Q: The target is an NYN domain-containing protein from Actinomadura, possibly a single domain of it.

Target sequence: MLIDLENMLYERSRRVDDARAAKRIEAILDTAGPVQHTFVVGGQWAFIPHVALLAARSLPPFELVRPAPDSADRVLLDRGEFLASTGYTDFFIASRDRIFAPFASSYRTTVITPSRRGLSRALEDAAAEVIVLTCG

Starting minibinder sequence: SVPAGLAFLDAVEREIKKDRDEYKGAGKYNKDPETYFNSAFALVNVFRAKVRAVKGKGAAAVLQVIRDFLTIFNQLIQAFRDAQ

Backbone model:
Amino acid sequence: MLIDLENMLYERSRRVDDARAAKRIEAILDTAGPVQHTFVVGGQWAFIPHVALLAARSLPPFELVRPAPDSADRVLLDRGEFLASTGYTDFFIASRDRIFAPFASSYRTTVITPSRRGLSRALEDAAAEVIVLTCG
Amino acid sequence: SVPAGLAFLDAVEREIKKDRDEYKGAGKYNKDPETYFNSAFALVNVFRAKVRAVKGKGAAAVLQVIRDFLTIFNQLIQAFRDAQ
Repeated sequence: MLIDLENMLYERSRRVDDARAAKRIEAILDTAGPVQHTFVVGGQWAFIPHVALLAARSLPPFELVRPAPDSADRVLLDRGEFLASTGYTDFFIASRDRIFAPFASSYRTTVITPSRRGLSRALEDAAAEVIVLTCG
Repeated sequence: SVPAGLAFLDAVEREIKKDRDEYKGAGKYNKDPETYFNSAFALVNVFRAKVRAVKGKGAAAVLQVIRDFLTIFNQLIQAFRDAQ
């Protein structure tokens, strides 16, 4: 599973508050269920408030990136392609960004999104399934 | 051992409290440091639970939990330093 944490914690170009953010993180993990590998990537404003929640869910080390456009996306794509090279064929992606559309076309991908608002058309069309979270 | 692992986490928590009190005394304890310190305390509590959960599984299991804590805690410290 590939989690673009900052992408998941925005609503209408604003950060959701930390309580709502924690509920979204838990919903993403509960929606995907037990998966073999999880990568969580984002900047420090997403990491610092939620590090204890991520640790409690026994996730692998969070991958911190500088707050720059697409830097988290490139790391996640590198991790996804690495897993695919080892034989994995089915993926969850928690992101709305169109940059994941080629990956979703190449490998069976379930997209997890807080809402269809801001979901890239290219990503929606490439995904095998789109799951919309019900927790907001 | 579980008691030794918990004593280590208690010592780390005391150092976190000391650092927080220094921020308060210097007038630097605003929203960003508050978020960091609250997350640090929550992380210690998560790892207390993990140390207790490996009771009876040997000293190597406790050491691995403590190593995992240190990896994540060092990442948290670095993230906070970079934010300042």

A: All structures and effects described here come from a model's assessment of the predicted interface, not from measurement.

Q: What does I72W+Q75I do in the first round?

A: The binder is predicted to bind more tightly, and this becomes the working design. On its third helix, Ile72 only grazed the target, whereas Trp72 spreads across target Phe47, Val51, Leu54, Ala55, Pro61 and Phe62. Ile75 gives up Gln75's hydrogen bond to the target's Phe62 backbone but lies against Phe47 and Pro61. Covering this nonpolar patch probably outweighs the lost bond, though the credit is shared.

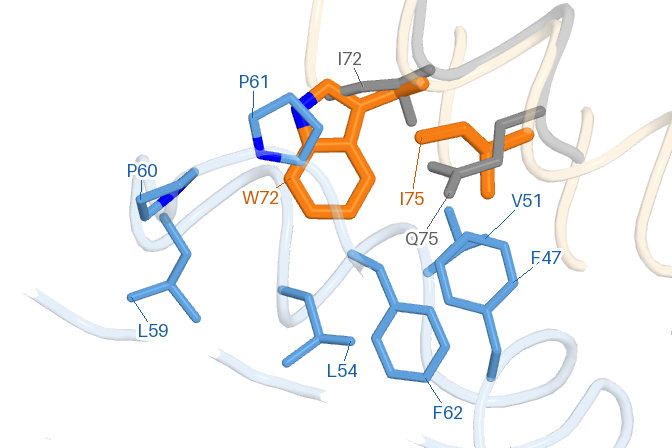
I72W+Q75I near target Phe47, Val51, Leu54 and Phe62, with old side chains gray, new ones orange and target residues blue. The close-ups each come from a single predicted structure, whose polar contacts are dashed; only those that persist from model to model count as bonds in the text.

Q: What about Y36F, on the second helix?

A: Predicted binding is about the same, so the working design stays. Either ring only brushes target Ile48, suggesting the hydroxyl matters little.

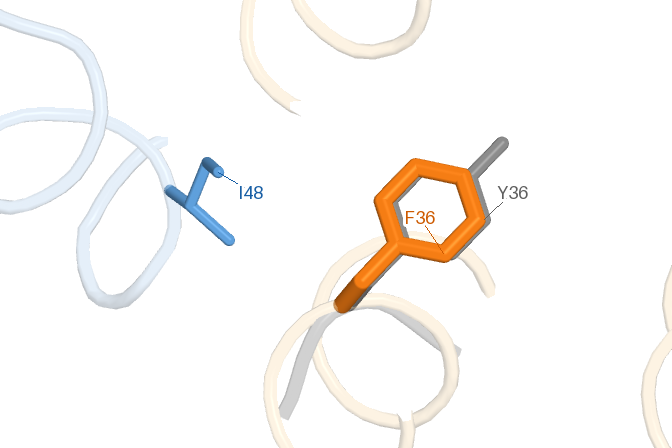
Y36F beside target Ile48.

Q: How does L43M+L76F+D82A fare?

A: It is less likely to bind, by the model, and is dropped. Met43 and Phe76 keep the leucines' partners, and Ala82 gains a backbone hydrogen bond to target Gln44. However, binder Asp32 and Thr35 lose target Trp45, and Thr35 also loses Pro49. The bulkier Phe76 may shift the helices.

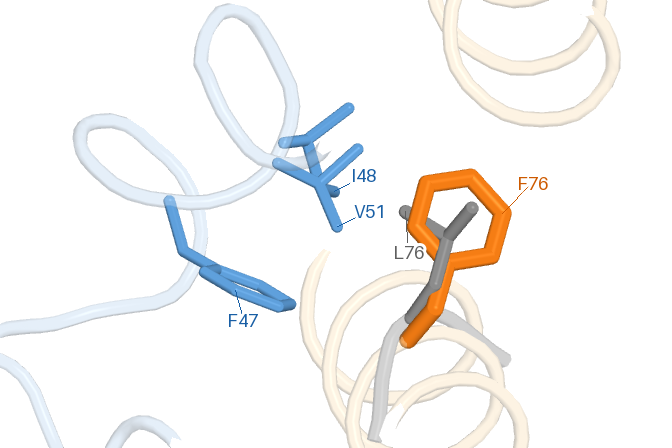
L76F among target Phe47, Ile48 and Val51.

Q: And D82L alone?

A: Predicted binding is stronger, and Leu82 joins the working design. Near the end of the third helix, Asp82 hardly reached target Gln44 and Leu64, while leucine rests against both. An uncharged side chain with more reach seems to suit this spot.

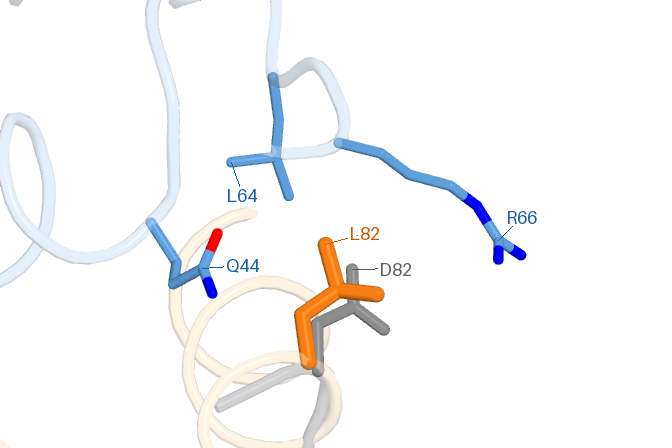
D82L with target Gln44, Leu64 and Arg66.

Q: What happens with L76Q?

A: The binder is predicted to bind more weakly, so Leu76 stays. Glutamine meets the same target residues, Phe47, Ile48 and Val51. All are nonpolar, so its amide probably sheds water without finding a hydrogen-bond partner.

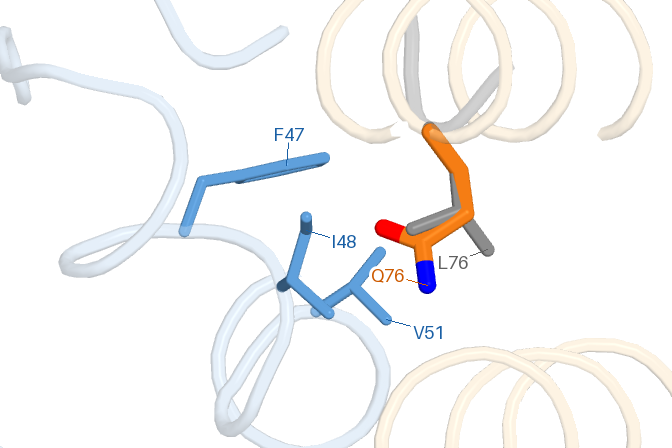
L76Q against target Phe47, Ile48 and Val51.

Q: What comes of K50E+L76M?

A: Predicted binding weakens, and neither is kept. On the second helix, Lys50 hydrogen-bonded to target Ser58 and the Ala55 backbone; Glu50 makes no lasting contact and cannot donate such bonds. Met76 only skims target Phe47 and Val51. Either loss could be responsible.

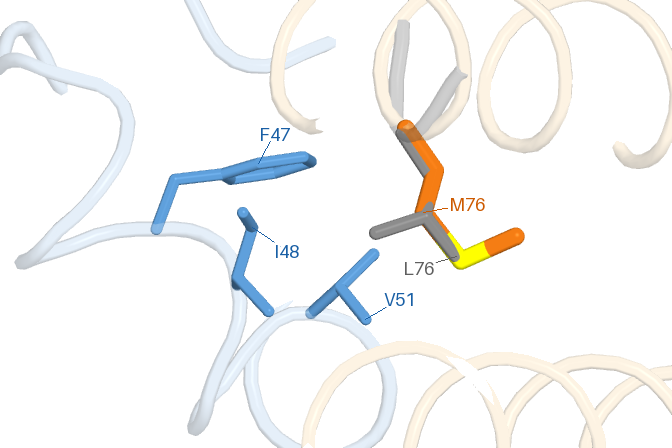
L76M near target Phe47, Ile48 and Val51.

Q: How about D32L+A42V+F80R?

A: The model rates it less likely to bind, and it is set aside. Leu32 keeps target Trp45, and Arg80, like Phe80, scarcely meets Ile48. Val42 now presses on target Ala52, but binder Val46 loses that residue and Lys50 loses its bond to Ala55. Val42 may be nudging the second helix away.

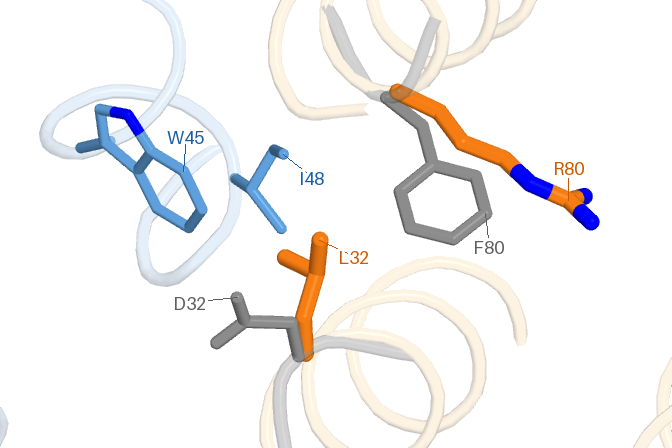
D32L and F80R with target Trp45 and Ile48.

Q: What does Q78R do?

A: Predicted binding is essentially unchanged, and it is not adopted. On the third helix, arginine lies along target Leu64, which glutamine only grazed, but that contact apparently adds little.

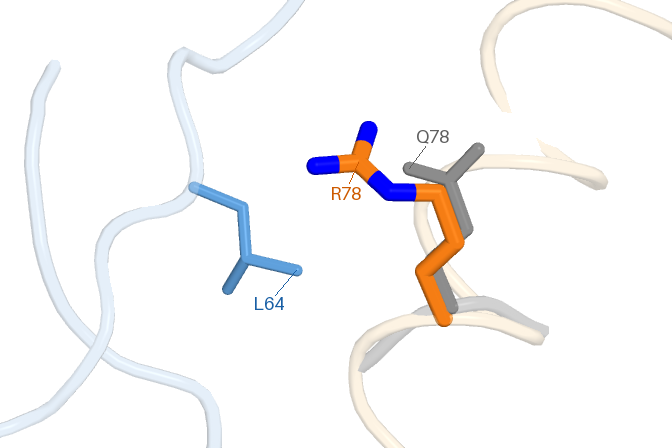
Q78R beside target Leu64.

Q: And G58S+Q78R+L82Q?

A: This is predicted to bind more tightly, and all three enter the working design. Gln82 retains Leu82's contacts with target Gln44 and Leu64, reaches Arg66, and hydrogen-bonds to Gln44 and the Val65 backbone. Binder Ala83 also meets Gln44. Gln82 is the likeliest contributor, since Arg78 did little alone and binder loop position 58 has no lasting target contact.

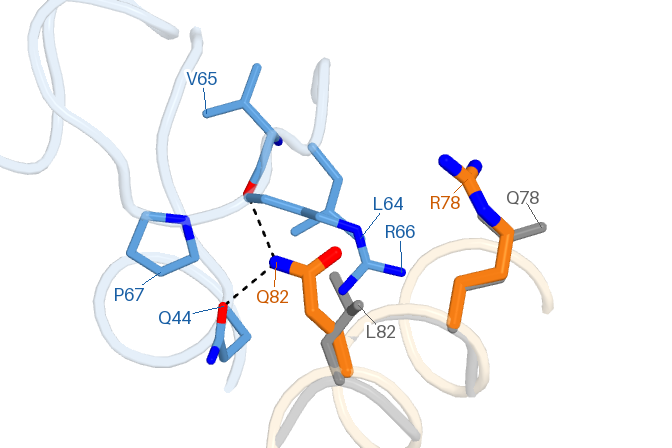
L82Q and Q78R with target Gln44, Leu64, Val65 and Arg66.

Q: What is the effect of W72L+L76V+A79L?

A: Predicted binding is much weaker, so the working design stands. Of Trp72's partners, Leu72 keeps only target Phe47 and Val51, while Val76 holds only Ile48. Leu79 adds bulk on the third helix without new partners, and binder Asp32 and Thr35 lose target Trp45. The nonpolar patch seems underfilled in places and perhaps crowded at 79.

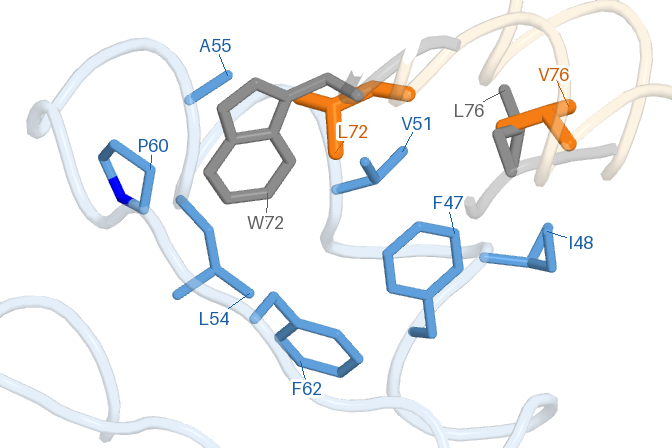
W72L and L76V with target Phe47, Ile48, Val51, Leu54 and Phe62.

Q: What about W72F+L76M+Q82F?

A: By the model, it is far less likely to bind, and it is discarded. Phe72 loses target Phe47, Pro61 and Phe62, and Met76 loses Ile48. Phe82 fills Gln82's place but cannot make its side-chain hydrogen bonds. The losses cannot be separated, but phenylalanine appears too small to span tryptophan's patch.

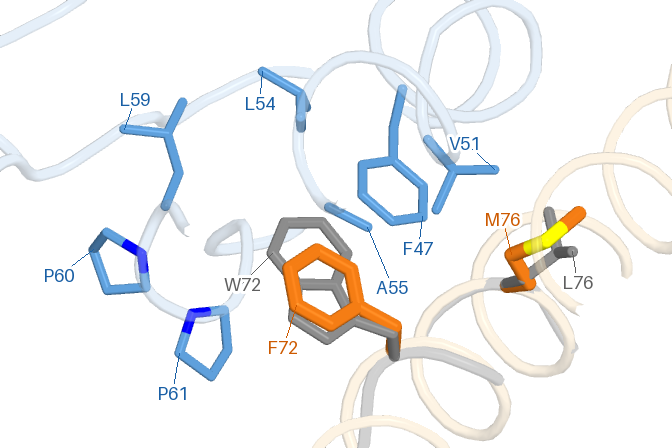
W72F and L76M with target Phe47, Val51, Leu54 and Pro61.

Q: How does L43F+A79V turn out?

A: It is predicted to bind much more weakly and is not kept. Phe43 adds target Ala55 to Val51, and Val79 keeps alanine's neighbors. Yet binder Thr35, Ser39 and Ile75 lose their close fit with target Trp45, Ile48 and Phe62, respectively. Extra bulk at either position may prop the surfaces apart.

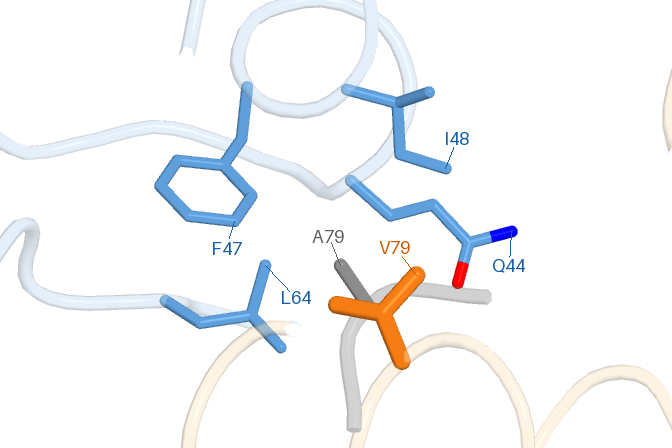
A79V among target Gln44, Phe47, Ile48 and Leu64.

Q: And Q82D?

A: Predicted binding is weaker, so Gln82 remains. The shorter aspartate loses the hydrogen bonds to target Gln44 and Val65 and only skims Gln44 and Leu64. Both leucine and glutamine improve on it, suggesting a need for reach without negative charge.

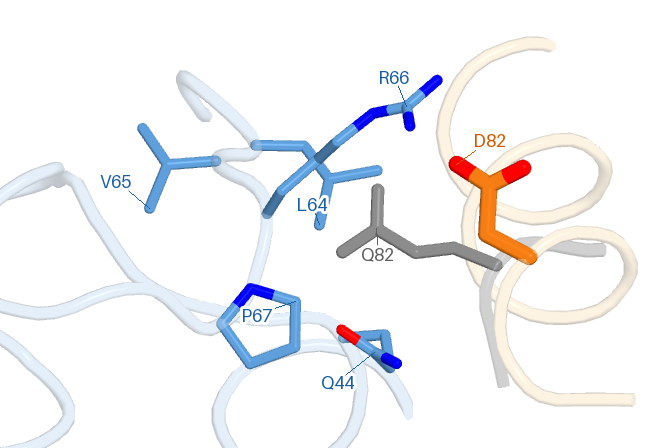
Q82D with target Gln44, Leu64, Val65 and Arg66.

Q: What does F47A do, on the binder's second helix?

A: Predicted binding holds about level, and the working design is unchanged. Alanine loses the ring's contact with target Ala55, while binder Trp72 trades target Val51 for Leu59. The ring appears dispensable for the interface.

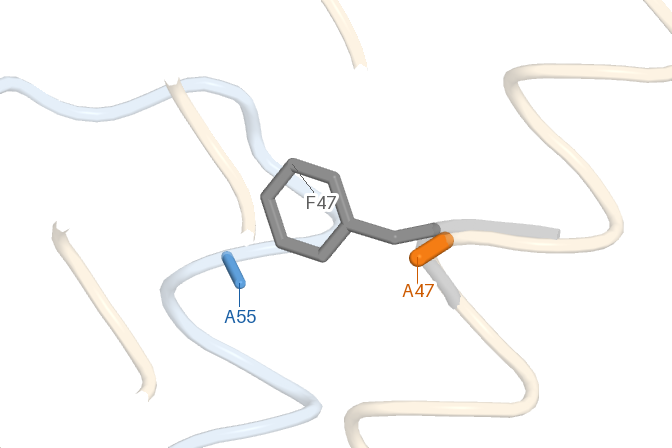
F47A in the binder, beside target Ala55.

Q: How about Y36R+F47K+A79M?

A: It is far less likely to bind, by the model, and is dropped. The binder cannot be placed reliably, so contacts offer no explanation. Possibly the new charges disturb the second helix, or methionine overfills Ala79's space.

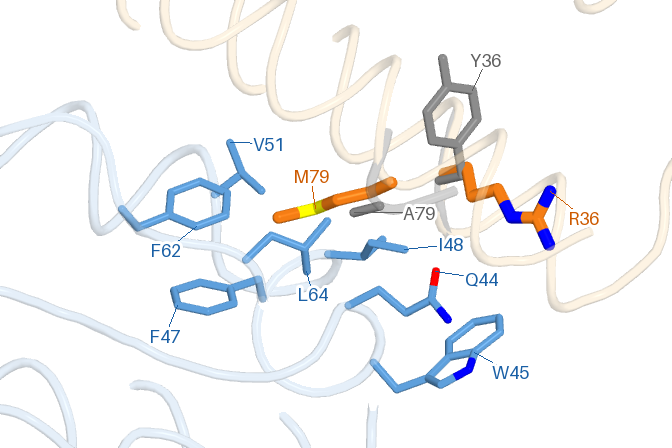
A79M and Y36R with target Gln44, Trp45, Phe47, Ile48 and Leu64.

Q: What happens with A42P+A79R?

A: Predicted binding is much weaker, and neither is retained. Arg79 reaches target Phe62 and hydrogen-bonds to the Glu63 backbone, but binder Gln82 loses its bonds to Gln44 and Val65. Pro42, like alanine, hardly meets target Ala52, though proline tends to disrupt helices. Either could be the cause.

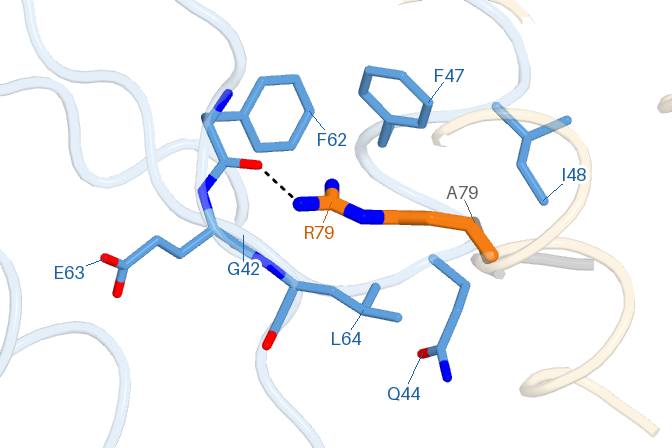
A79R with target Gln44, Phe47, Phe62, Glu63 and Leu64.

Q: And E34R+Y36F+T71R?

A: The binder is predicted to bind more weakly, so these are left out. Position 34 stays clear of the target, Phe36 still brushes Ile48, and Arg71 meets Pro61 as threonine did. Binder Thr35 loses target Trp45 and Ala83 loses Gln44, but the contacts give no clear cause. Y36F was neutral alone, which points toward the arginines.

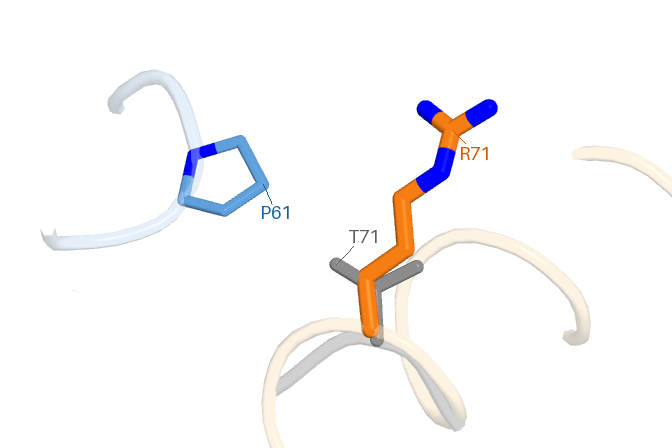
T71R beside target Pro61.

Q: What does A42P+L76Y+R78K do?

A: The model finds it much less likely to bind, and it is rejected. Tyr76 only grazes target Phe47, Ile48 and Val51, Lys78 draws back from Leu64, and binder Asp32 and Thr35 lose Trp45. A poorly fitting tyrosine, a proline within the second helix, or both may be responsible.

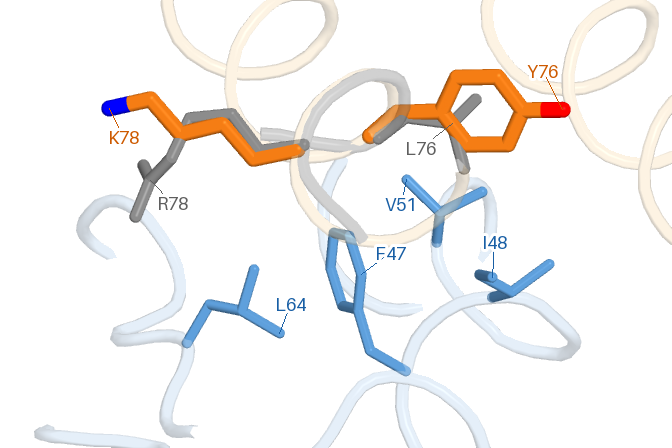
L76Y and R78K with target Phe47, Ile48, Val51 and Leu64.

Q: Which design is best overall?

A: The working design from round nine, carrying G58S+I72W+Q75I+Q78R+D82Q relative to the start. It is predicted to bind far more tightly, with a confidently modelled interface.

Its sequence: SVPAGLAFLDAVEREIKKDRDEYKGAGKYNKDPETYFNSAFALVNVFRAKVRAVKGKSAAAVLQVIRDFLTWFNILIRAFRQAQ

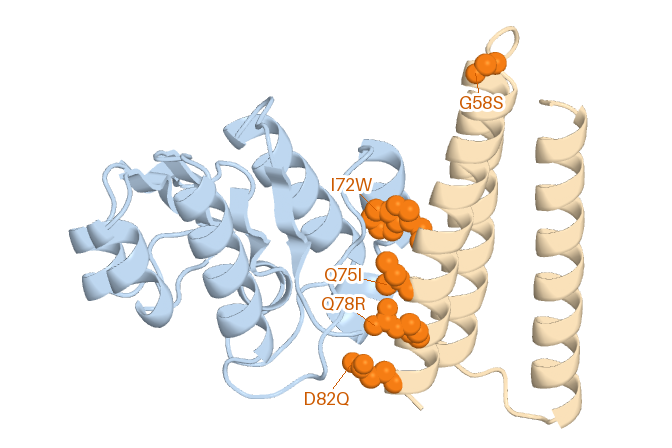
The final complex, with the target pale blue, the binder pale orange and side chains that differ from the start as orange spheres.

Q: What does this target want from a binder?

A: The predictions favor close nonpolar cover of the target surface around Phe47, Ile48, Val51 and Phe62. The binder's third helix supplies it with a broad tryptophan at 72, isoleucine at 75, leucine at 76 and a small alanine at 79. At the edge, they favor an uncharged side chain at 82, particularly glutamine bonding to target Gln44 and Val65.

The binder's second helix adds Asp32 and Thr35 against target Trp45, Leu43 and Val46 against the target's helical face, and hydrogen bonds from Ser39 and Lys50. Binder positions 36, 47 and 78 each tolerate the substitution tried there alone.

The predictions disfavor aspartate at 82 and polar glutamine at 76, and no variant replacing Leu76 matches the working design. Smaller residues at 72, larger ones at 79, glutamate at 50 and proline at 42 also look worth avoiding, though each appears only alongside other substitutions.